# Exploring a nanobody interface with thioredoxin

Target, thioredoxin: MASNVTDKSFEEEVLKSDLPVLVDFWAEWCSPCRMLTPIIEEISKDLESKVKVLKMNIDENPEIPSKYGIRSIPTVMLFKNGEQKDTKVGLHQKNSLIEWINNNI

Starting nanobody, numbered sequentially: EVQLVESGGRLVRTGGSLRLSCAASGFTFSDYEMGWFRQAPGKEREVVAAINTDGSDPWHADFVKGRFTISRDNAKNTVYLQMNSLKPEDTAVYYCAARFSGGHYSLDPRDRYWGQGTQVTVSS

Predicted structure:
Amino acid sequence: MASNVTDKSFEEEVLKSDLPVLVDFWAEWCSPCRMLTPIIEEISKDLESKVKVLKMNIDENPEIPSKYGIRSIPTVMLFKNGEQKDTKVGLHQKNSLIEWINNNI
Amino acid sequence: EVQLVESGGRLVRTGGSLRLSCAASGFTFSDYEMGWFRQAPGKEREVVAAINTDGSDPWHADFVKGRFTISRDNAKNTVYLQMNSLKPEDTAVYYCAARFSGGHYSLDPRDRYWGQGTQVTVSS
Repeated sequence: MASNVTDKSFEEEVLKSDLPVLVDFWAEWCSPCRMLTPIIEEISKDLESKVKVLKMNIDENPEIPSKYGIRSIPTVMLFKNGEQKDTKVGLHQKNSLIEWINNNI
Repeated sequence: EVQLVESGGRLVRTGGSLRLSCAASGFTFSDYEMGWFRQAPGKEREVVAAINTDGSDPWHADFVKGRFTISRDNAKNTVYLQMNSLKPEDTAVYYCAARFSGGHYSLDPRDRYWGQGTQVTVSS
């Protein structure tokens, strides 16, 4: 199950992580975000040993989304070795996301 | 010109029911996710319910779940909020809102539309 990350915990949970980190930026009033959630949960379980999956609510945590220029949701962002590697905006199918993750880790 | 016009708010007794309507014009209604928000005096506006473009994925906040039902009729460009088992704490101005949905939502405030609000008052 994907854990939450906050503005305060982002550096420790994402930037200092030994594993690549997938961050799902979302909000409550966002139907495509809710549609992406089960897909993200499946990916978290399928890739448990290869990627750490976290979720960030952008209404509750405004600092990190602003810093990384998040202009729309859902947005998933991949981090590796403390660096942003790639970003995908919008709703995507599970297979597409897994292929994208594997190509960037 | 974009317009969202709420109606149906009135005074009702605890346990009563109301149906709110929001008529939309000035945009392609079926491309927008619709939502209902409320704001009580001295409190921040909070989301009550939302519904996707074709009406297949209604969502309700926990504090109204089982009591309120959002729906939409794309042929009439209208979104509804059926409010049952009303409580005094449901007293608020209720706002209709629209947000474009192309598989993602813009966070730009200029890409969201709001109605003027309709007052719902629930008396004991």

All structures and binding effects here are model predictions, so experiments might show something different.

## Around target V89 and W29

Binder H104, in CDR3, lies against target S72 and V89. What does H104->M do?

Prediction: Binding is reduced, so the starting design remains the parent, the design on which mutants are built. The mutant cannot be placed reliably, leaving the cause unclear.

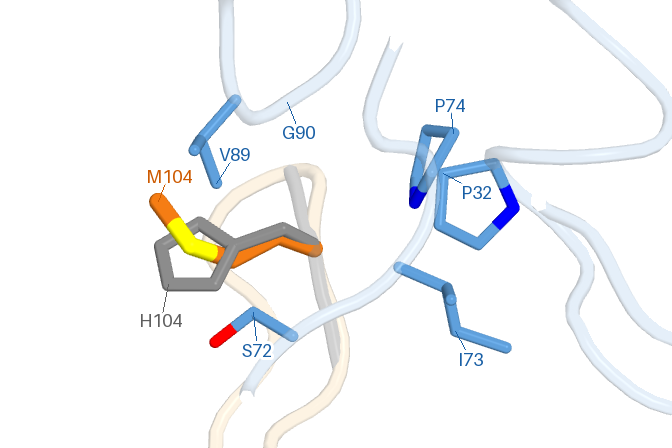
H104->M near target S72 and V89, with the old side chain gray, the new one orange and target residues blue. Each close-up shows one of several predicted models, with close polar atoms joined by dashes; the text counts only contacts that most of the models share.

In CDR2, N52 grazes target S31, while A97 in CDR3 rests on target W29. How does N52->Y/A97->Y fare?

Prediction: Binding is essentially unchanged, and the parent stays. Y52 meets target S31 and M35, but Y97 finds no lasting partner. Target W29 loses binder F37 and A50 and gains W59, so gains and losses may cancel.

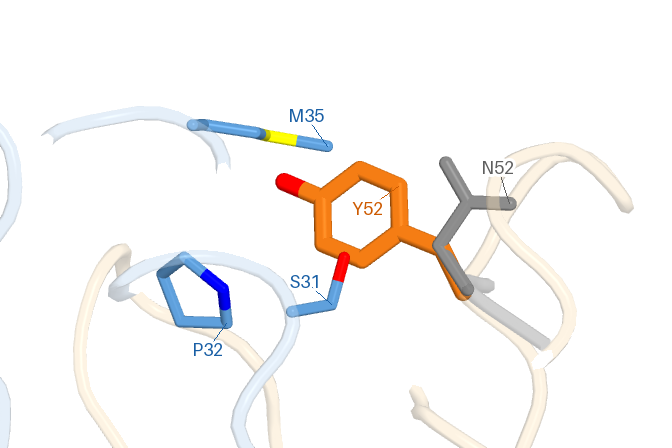
N52->Y beside target S31, P32 and M35.

What if A97->R puts a long, charged side chain where alanine meets target W29?

Prediction: Affinity decreases. No dependable pose emerges, but since tyrosine is tolerated here alongside Y52, charge may matter more than size.

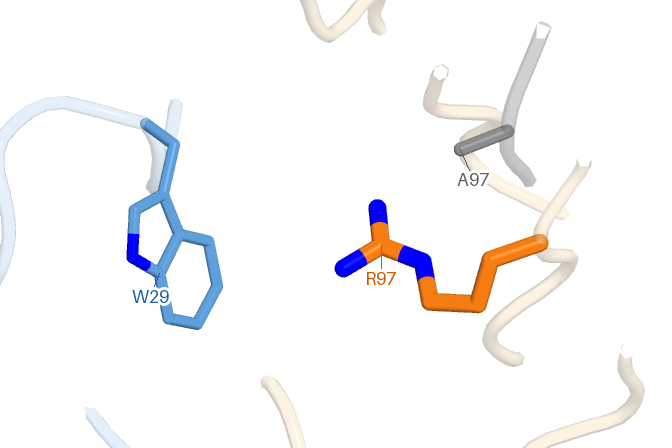
A97->R beside target W29.

In CDR1, E33 lightly touches target W29, S31 and P32, and M34 brushes W29. What follows from E33->Y/M34->K?

Prediction: The pair is expected to impair binding, and its placement is uncertain. Position 34 usually points into a nanobody's core, where lysine would fit poorly.

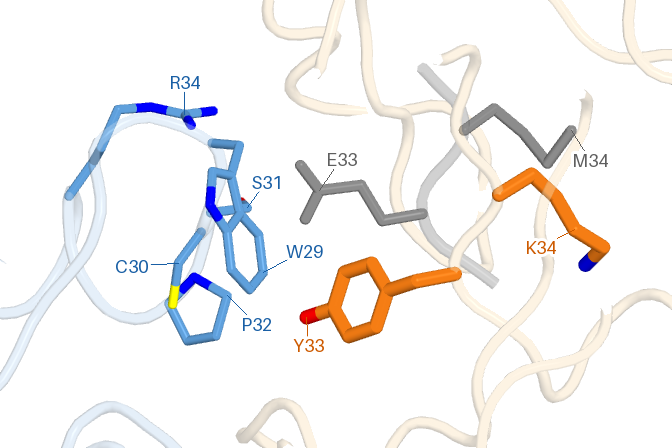
E33->Y/M34->K near target W29, S31 and R34.

Like E33, binder G35 only skims target W29. How does E33->R/G35->K compare?

Prediction: Binding is reduced, with no trustworthy geometry. Reversing a charge near target R34 or crowding W29 could be responsible.

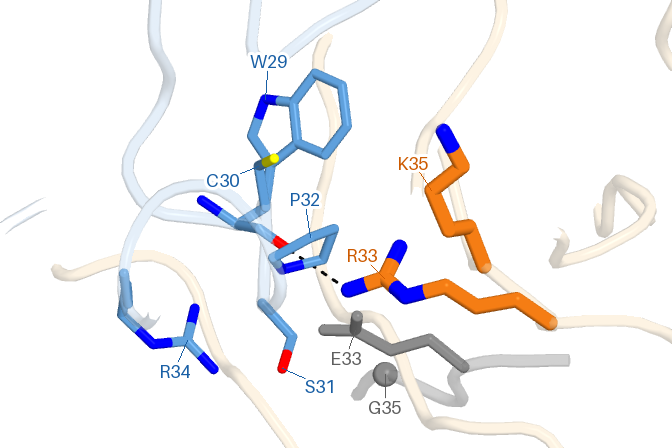
E33->R/G35->K near target W29, S31 and R34.

In CDR3, R99 leans on target W29, and G103 grazes target P32, P74, G90 and L91. What does R99->A/G103->F do?

Prediction: The replacements are computed to destabilize the complex. The pose is unresolved, though removing arginine's long side chain from W29 plausibly contributes.

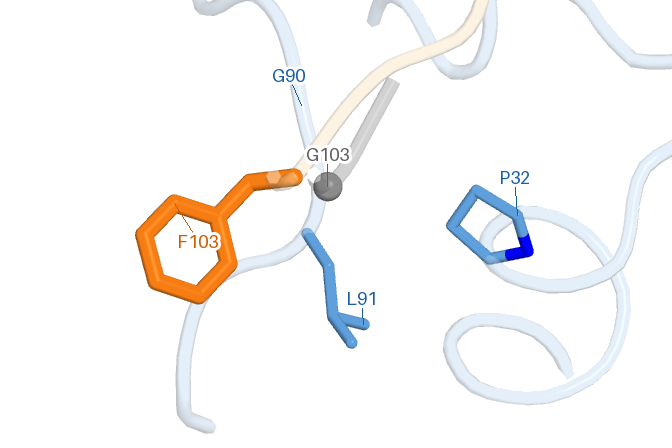
G103->F near target P32, G90 and L91.

W59 in CDR2 lies against target E28 and R34. What happens when it changes along with R99, which contacts target W29, in W59->D/R99->F?

Prediction: Affinity decreases, and the binder has no clear placement. Aspartate may be repelled by target E28, but neither replacement is tested alone.

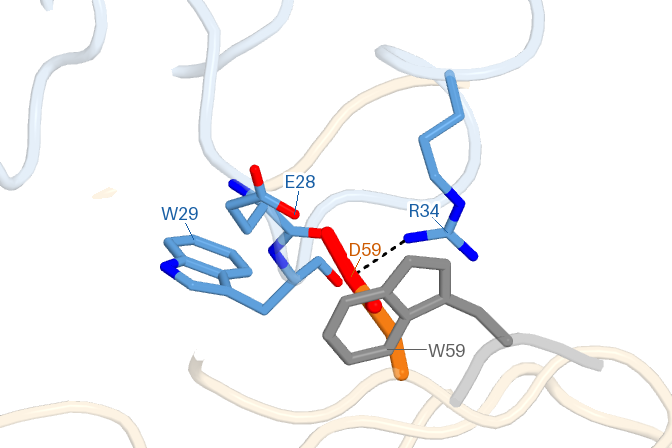
W59->D beside target E28, W29 and R34.

## CDR2 and the middle of CDR3

T53, in CDR2, makes no persistent contact with thioredoxin. Does removing a methyl group through T53->S matter?

Prediction: Binding is greatly improved, and this mutant becomes the parent. S53 also has no steady partner, and binder Y105 loses its packing against target W29. The contacts do not explain the gain, which might reflect loop shape.

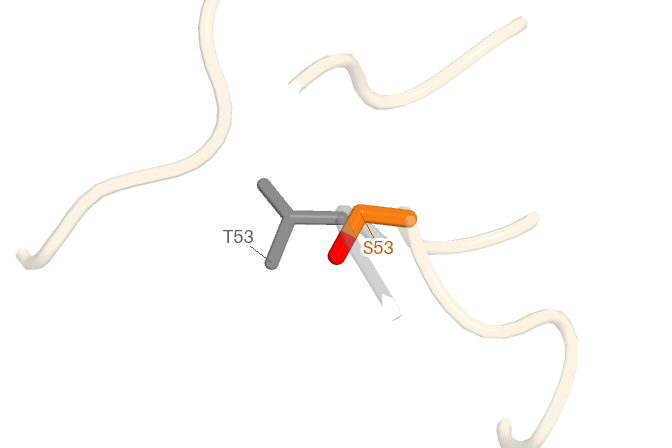
T53->S, with no target residue close enough to draw.

Binder N52 brushes target S31, and H104 now rests on target V89. What comes of N52->R/H104->F?

Prediction: Affinity falls sharply. R52 packs against target S31, and F104 against target S72 and V89. However, binder E33 loses its packing on target W29 and S31 and its hydrogen bond to the S31 backbone, perhaps because arginine displaces it.

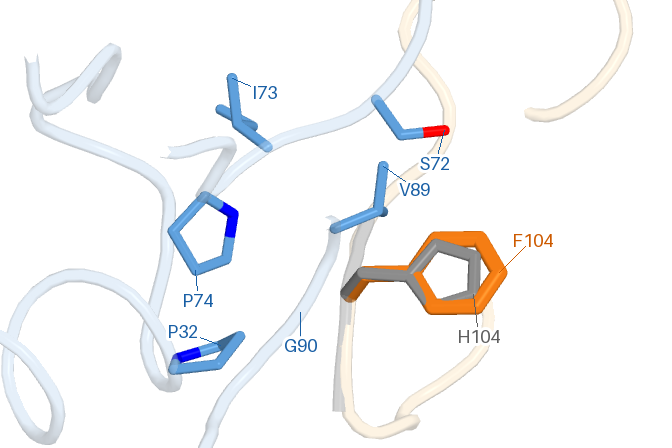
H104->F near target S72, P74 and V89.

Binder G103 shares a backbone hydrogen bond with target L91, next to H104 on target V89. What is the effect of G103->D/H104->M?

Prediction: The pair is expected to stabilize the complex and is carried forward. Both contacts persist, so they offer no explanation. H104->M alone reduces predicted binding in the starting design, but the different parent prevents crediting D103 outright.

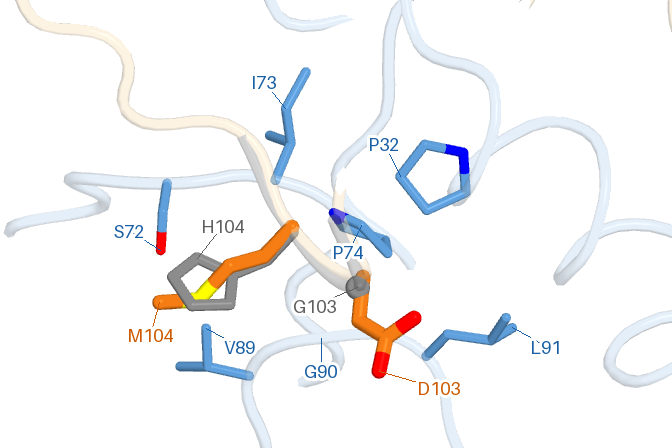
G103->D/H104->M near target V89, G90 and L91.

## The target loop from W29 to R34 and its neighbors

D57, in CDR2, forms a salt bridge and a backbone hydrogen bond with target R34. How does D57->H fare?

Prediction: Binding is strongly reduced. H57 holds no steady contact, suggesting that a mostly neutral ring cannot replace the negative charge facing arginine.

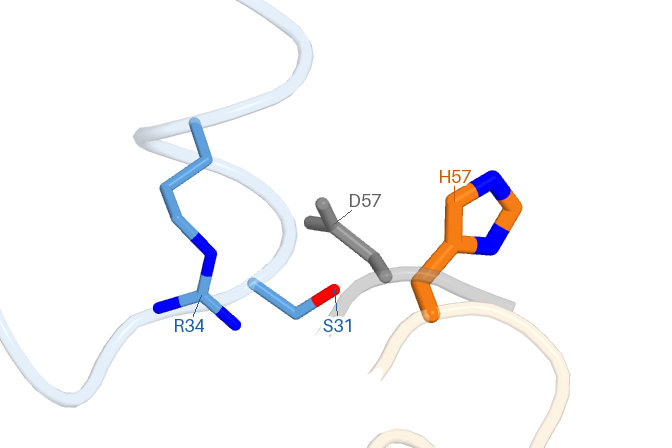
D57->H beside target S31 and R34.

In this parent, R99 both lies against target W29 and hydrogen-bonds to its backbone. What does R99->A do alone?

Prediction: The replacement is modelled as highly damaging. A99 makes neither contact, the binder shifts, and E33 lets go of target W29 and S31. Arginine probably helps set the binder's orientation.

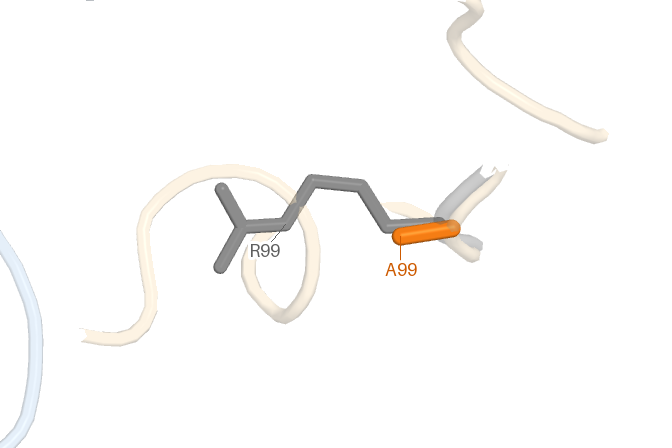
R99->A, with the parent overlaid on the mutant's pose and no target residue near enough to draw.

Binder E33 touches target W29, C30 and S31, bonds to the S31 backbone and pairs with R34. G102, in CDR3, skims target P32. What about E33->D/G102->V?

Prediction: Affinity decreases steeply. D33 only grazes target S31, while V102 still skims P32. Aspartate keeps the charge but is one carbon shorter, so reach may be what is missing.

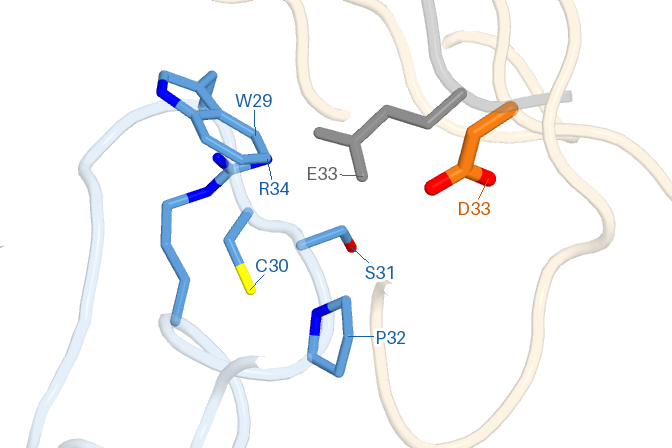
E33->D near target W29, C30, S31 and R34.

Binder D57 pairs with target R34, and D103 bonds to the backbone of target L91. What does D57->S/D103->Y bring?

Prediction: Binding is reduced. Y103 keeps the backbone bond and adds packing on L91, but S57 loses R34. The missing salt bridge likely outweighs the added contact.

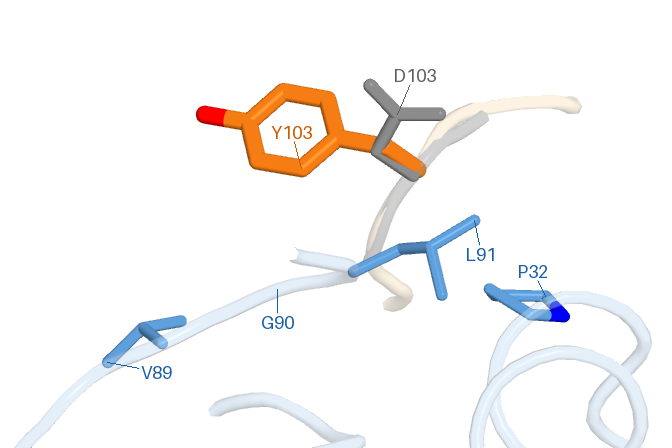
D103->Y near target P32, V89 and L91.

In CDR3, S101 has no regular partner, while M104 sits on target V89. How does S101->F/M104->H compare?

Prediction: The pair is expected to impair binding severely. H104 contacts target V89 and G90, and F101 brushes target S31. Binder E33 loses target W29 and S31, possibly crowded out by the phenyl ring.

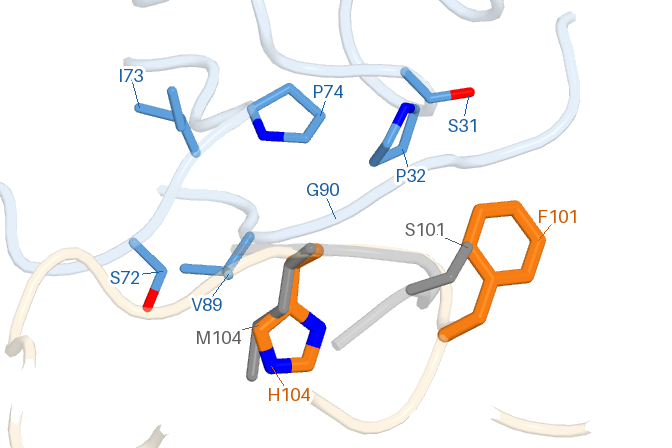
S101->F/M104->H near target S31, V89 and G90.

Binder G35 skims target W29, and S106 in CDR3 lightly meets target R71 and S72. What if G35->A/S106->T adds a methyl group to each?

Prediction: Affinity decreases. T106 keeps its light touch, A35 has no stable contact, and binder E33 again loses target W29 and S31. Space near CDR1 may be tight.

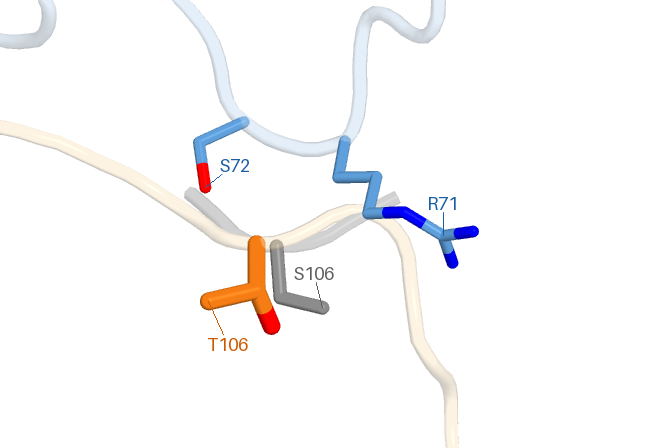
S106->T beside target R71 and S72.

R112, in CDR3, also rests against target W29. What does an aromatic ring do here, in R112->Y?

Prediction: It is computed to destabilize the complex. Y112 hardly reaches W29, binder E33 loses target W29 and S31, and binder D62 approaches the like-charged target E28. Flexible arginine may fit the tryptophan better.

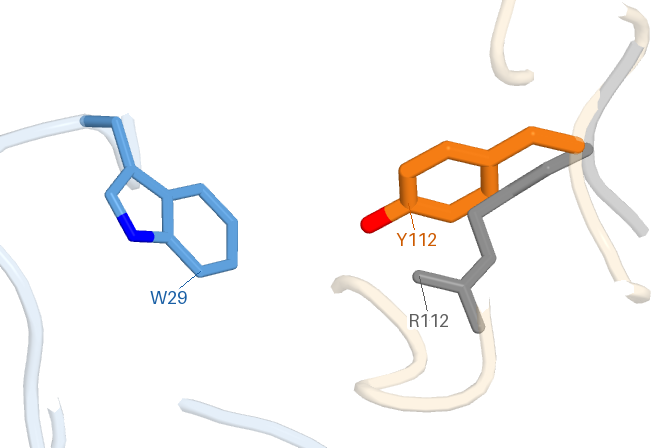
R112->Y beside target W29, with the parent overlaid on the mutant's pose.

## CDR3 along target V89 to L91

Binder F100 has no lasting target contact, and M104 lies on target V89. What results from F100->R/M104->H?

Prediction: Binding is improved, and the mutant becomes the parent. H104 keeps the V89 contact and R100 gains none, so the contacts do not reveal why, or which replacement helps.

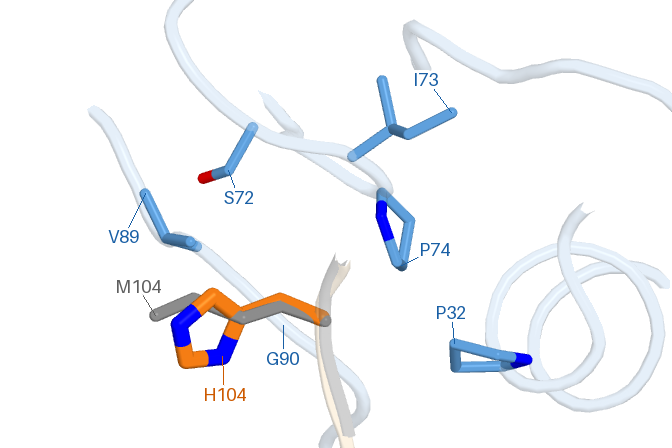
M104->H near target S72, V89 and G90.

Binder D103 bonds to the backbone of target L91, and S106 grazes target R71 and S72. What if D103->I/S106->V makes both hydrophobic?

Prediction: Affinity drops greatly. I103 keeps the backbone bond and adds packing on L91, while V106 remains marginal. These contacts do not account for the loss, though two beta-branched residues might strain the loop.

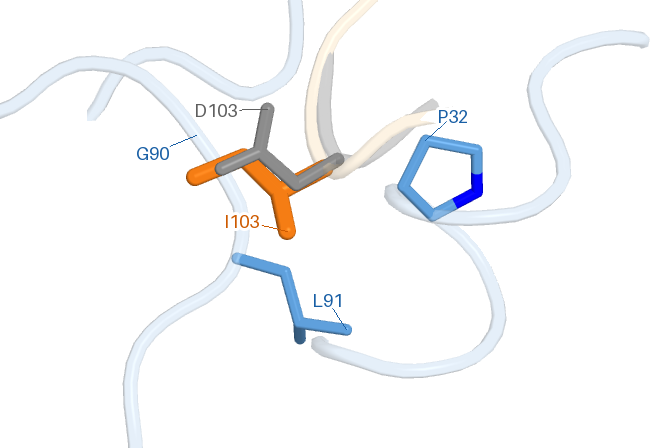
D103->I near target P32, G90 and L91.

## The whole interface

The best design carries T53->S/F100->R/G103->D, with a confidently modelled interface and greatly improved predicted binding over the start.

Final sequence: EVQLVESGGRLVRTGGSLRLSCAASGFTFSDYEMGWFRQAPGKEREVVAAINSDGSDPWHADFVKGRFTISRDNAKNTVYLQMNSLKPEDTAVYYCAARRSGDHYSLDPRDRYWGQGTQVTVSS

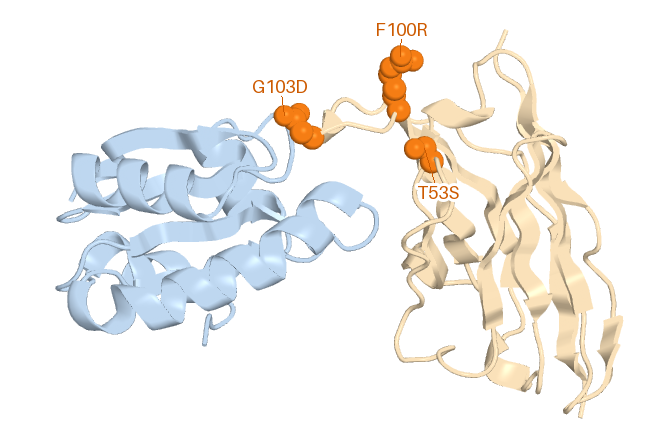
The final complex, with the target pale blue, the binder pale orange and side chains that differ from the start as orange spheres.

The predictions favor surrounding target W29 with binder F37, a small A97 and the long side chains of R99 and R112. They favor acidic partners for target R34, namely D57 and a glutamate at 33 that also reaches target S31, with binder W59 packed alongside.

CDR3 supplies backbone hydrogen bonds from D103, Y105 and L107 to target L91, I73 and R71, respectively. Aromatic Y105 also covers target C30 and P32, and L107 sits among target I58, I70 and I73, although neither is varied. Histidine or methionine at 104 can cover target V89, depending on context. S53 and R100 belong to the favored design without steady target contacts.

The predictions argue against removing the acids at 33 and 57, shortening R99, or putting positive charge at 35 or 97. Mutants that add hydrophobic packing at 103 or disturb E33's hold on target W29 and S31 also lose predicted affinity, though several of these lessons rest on paired replacements.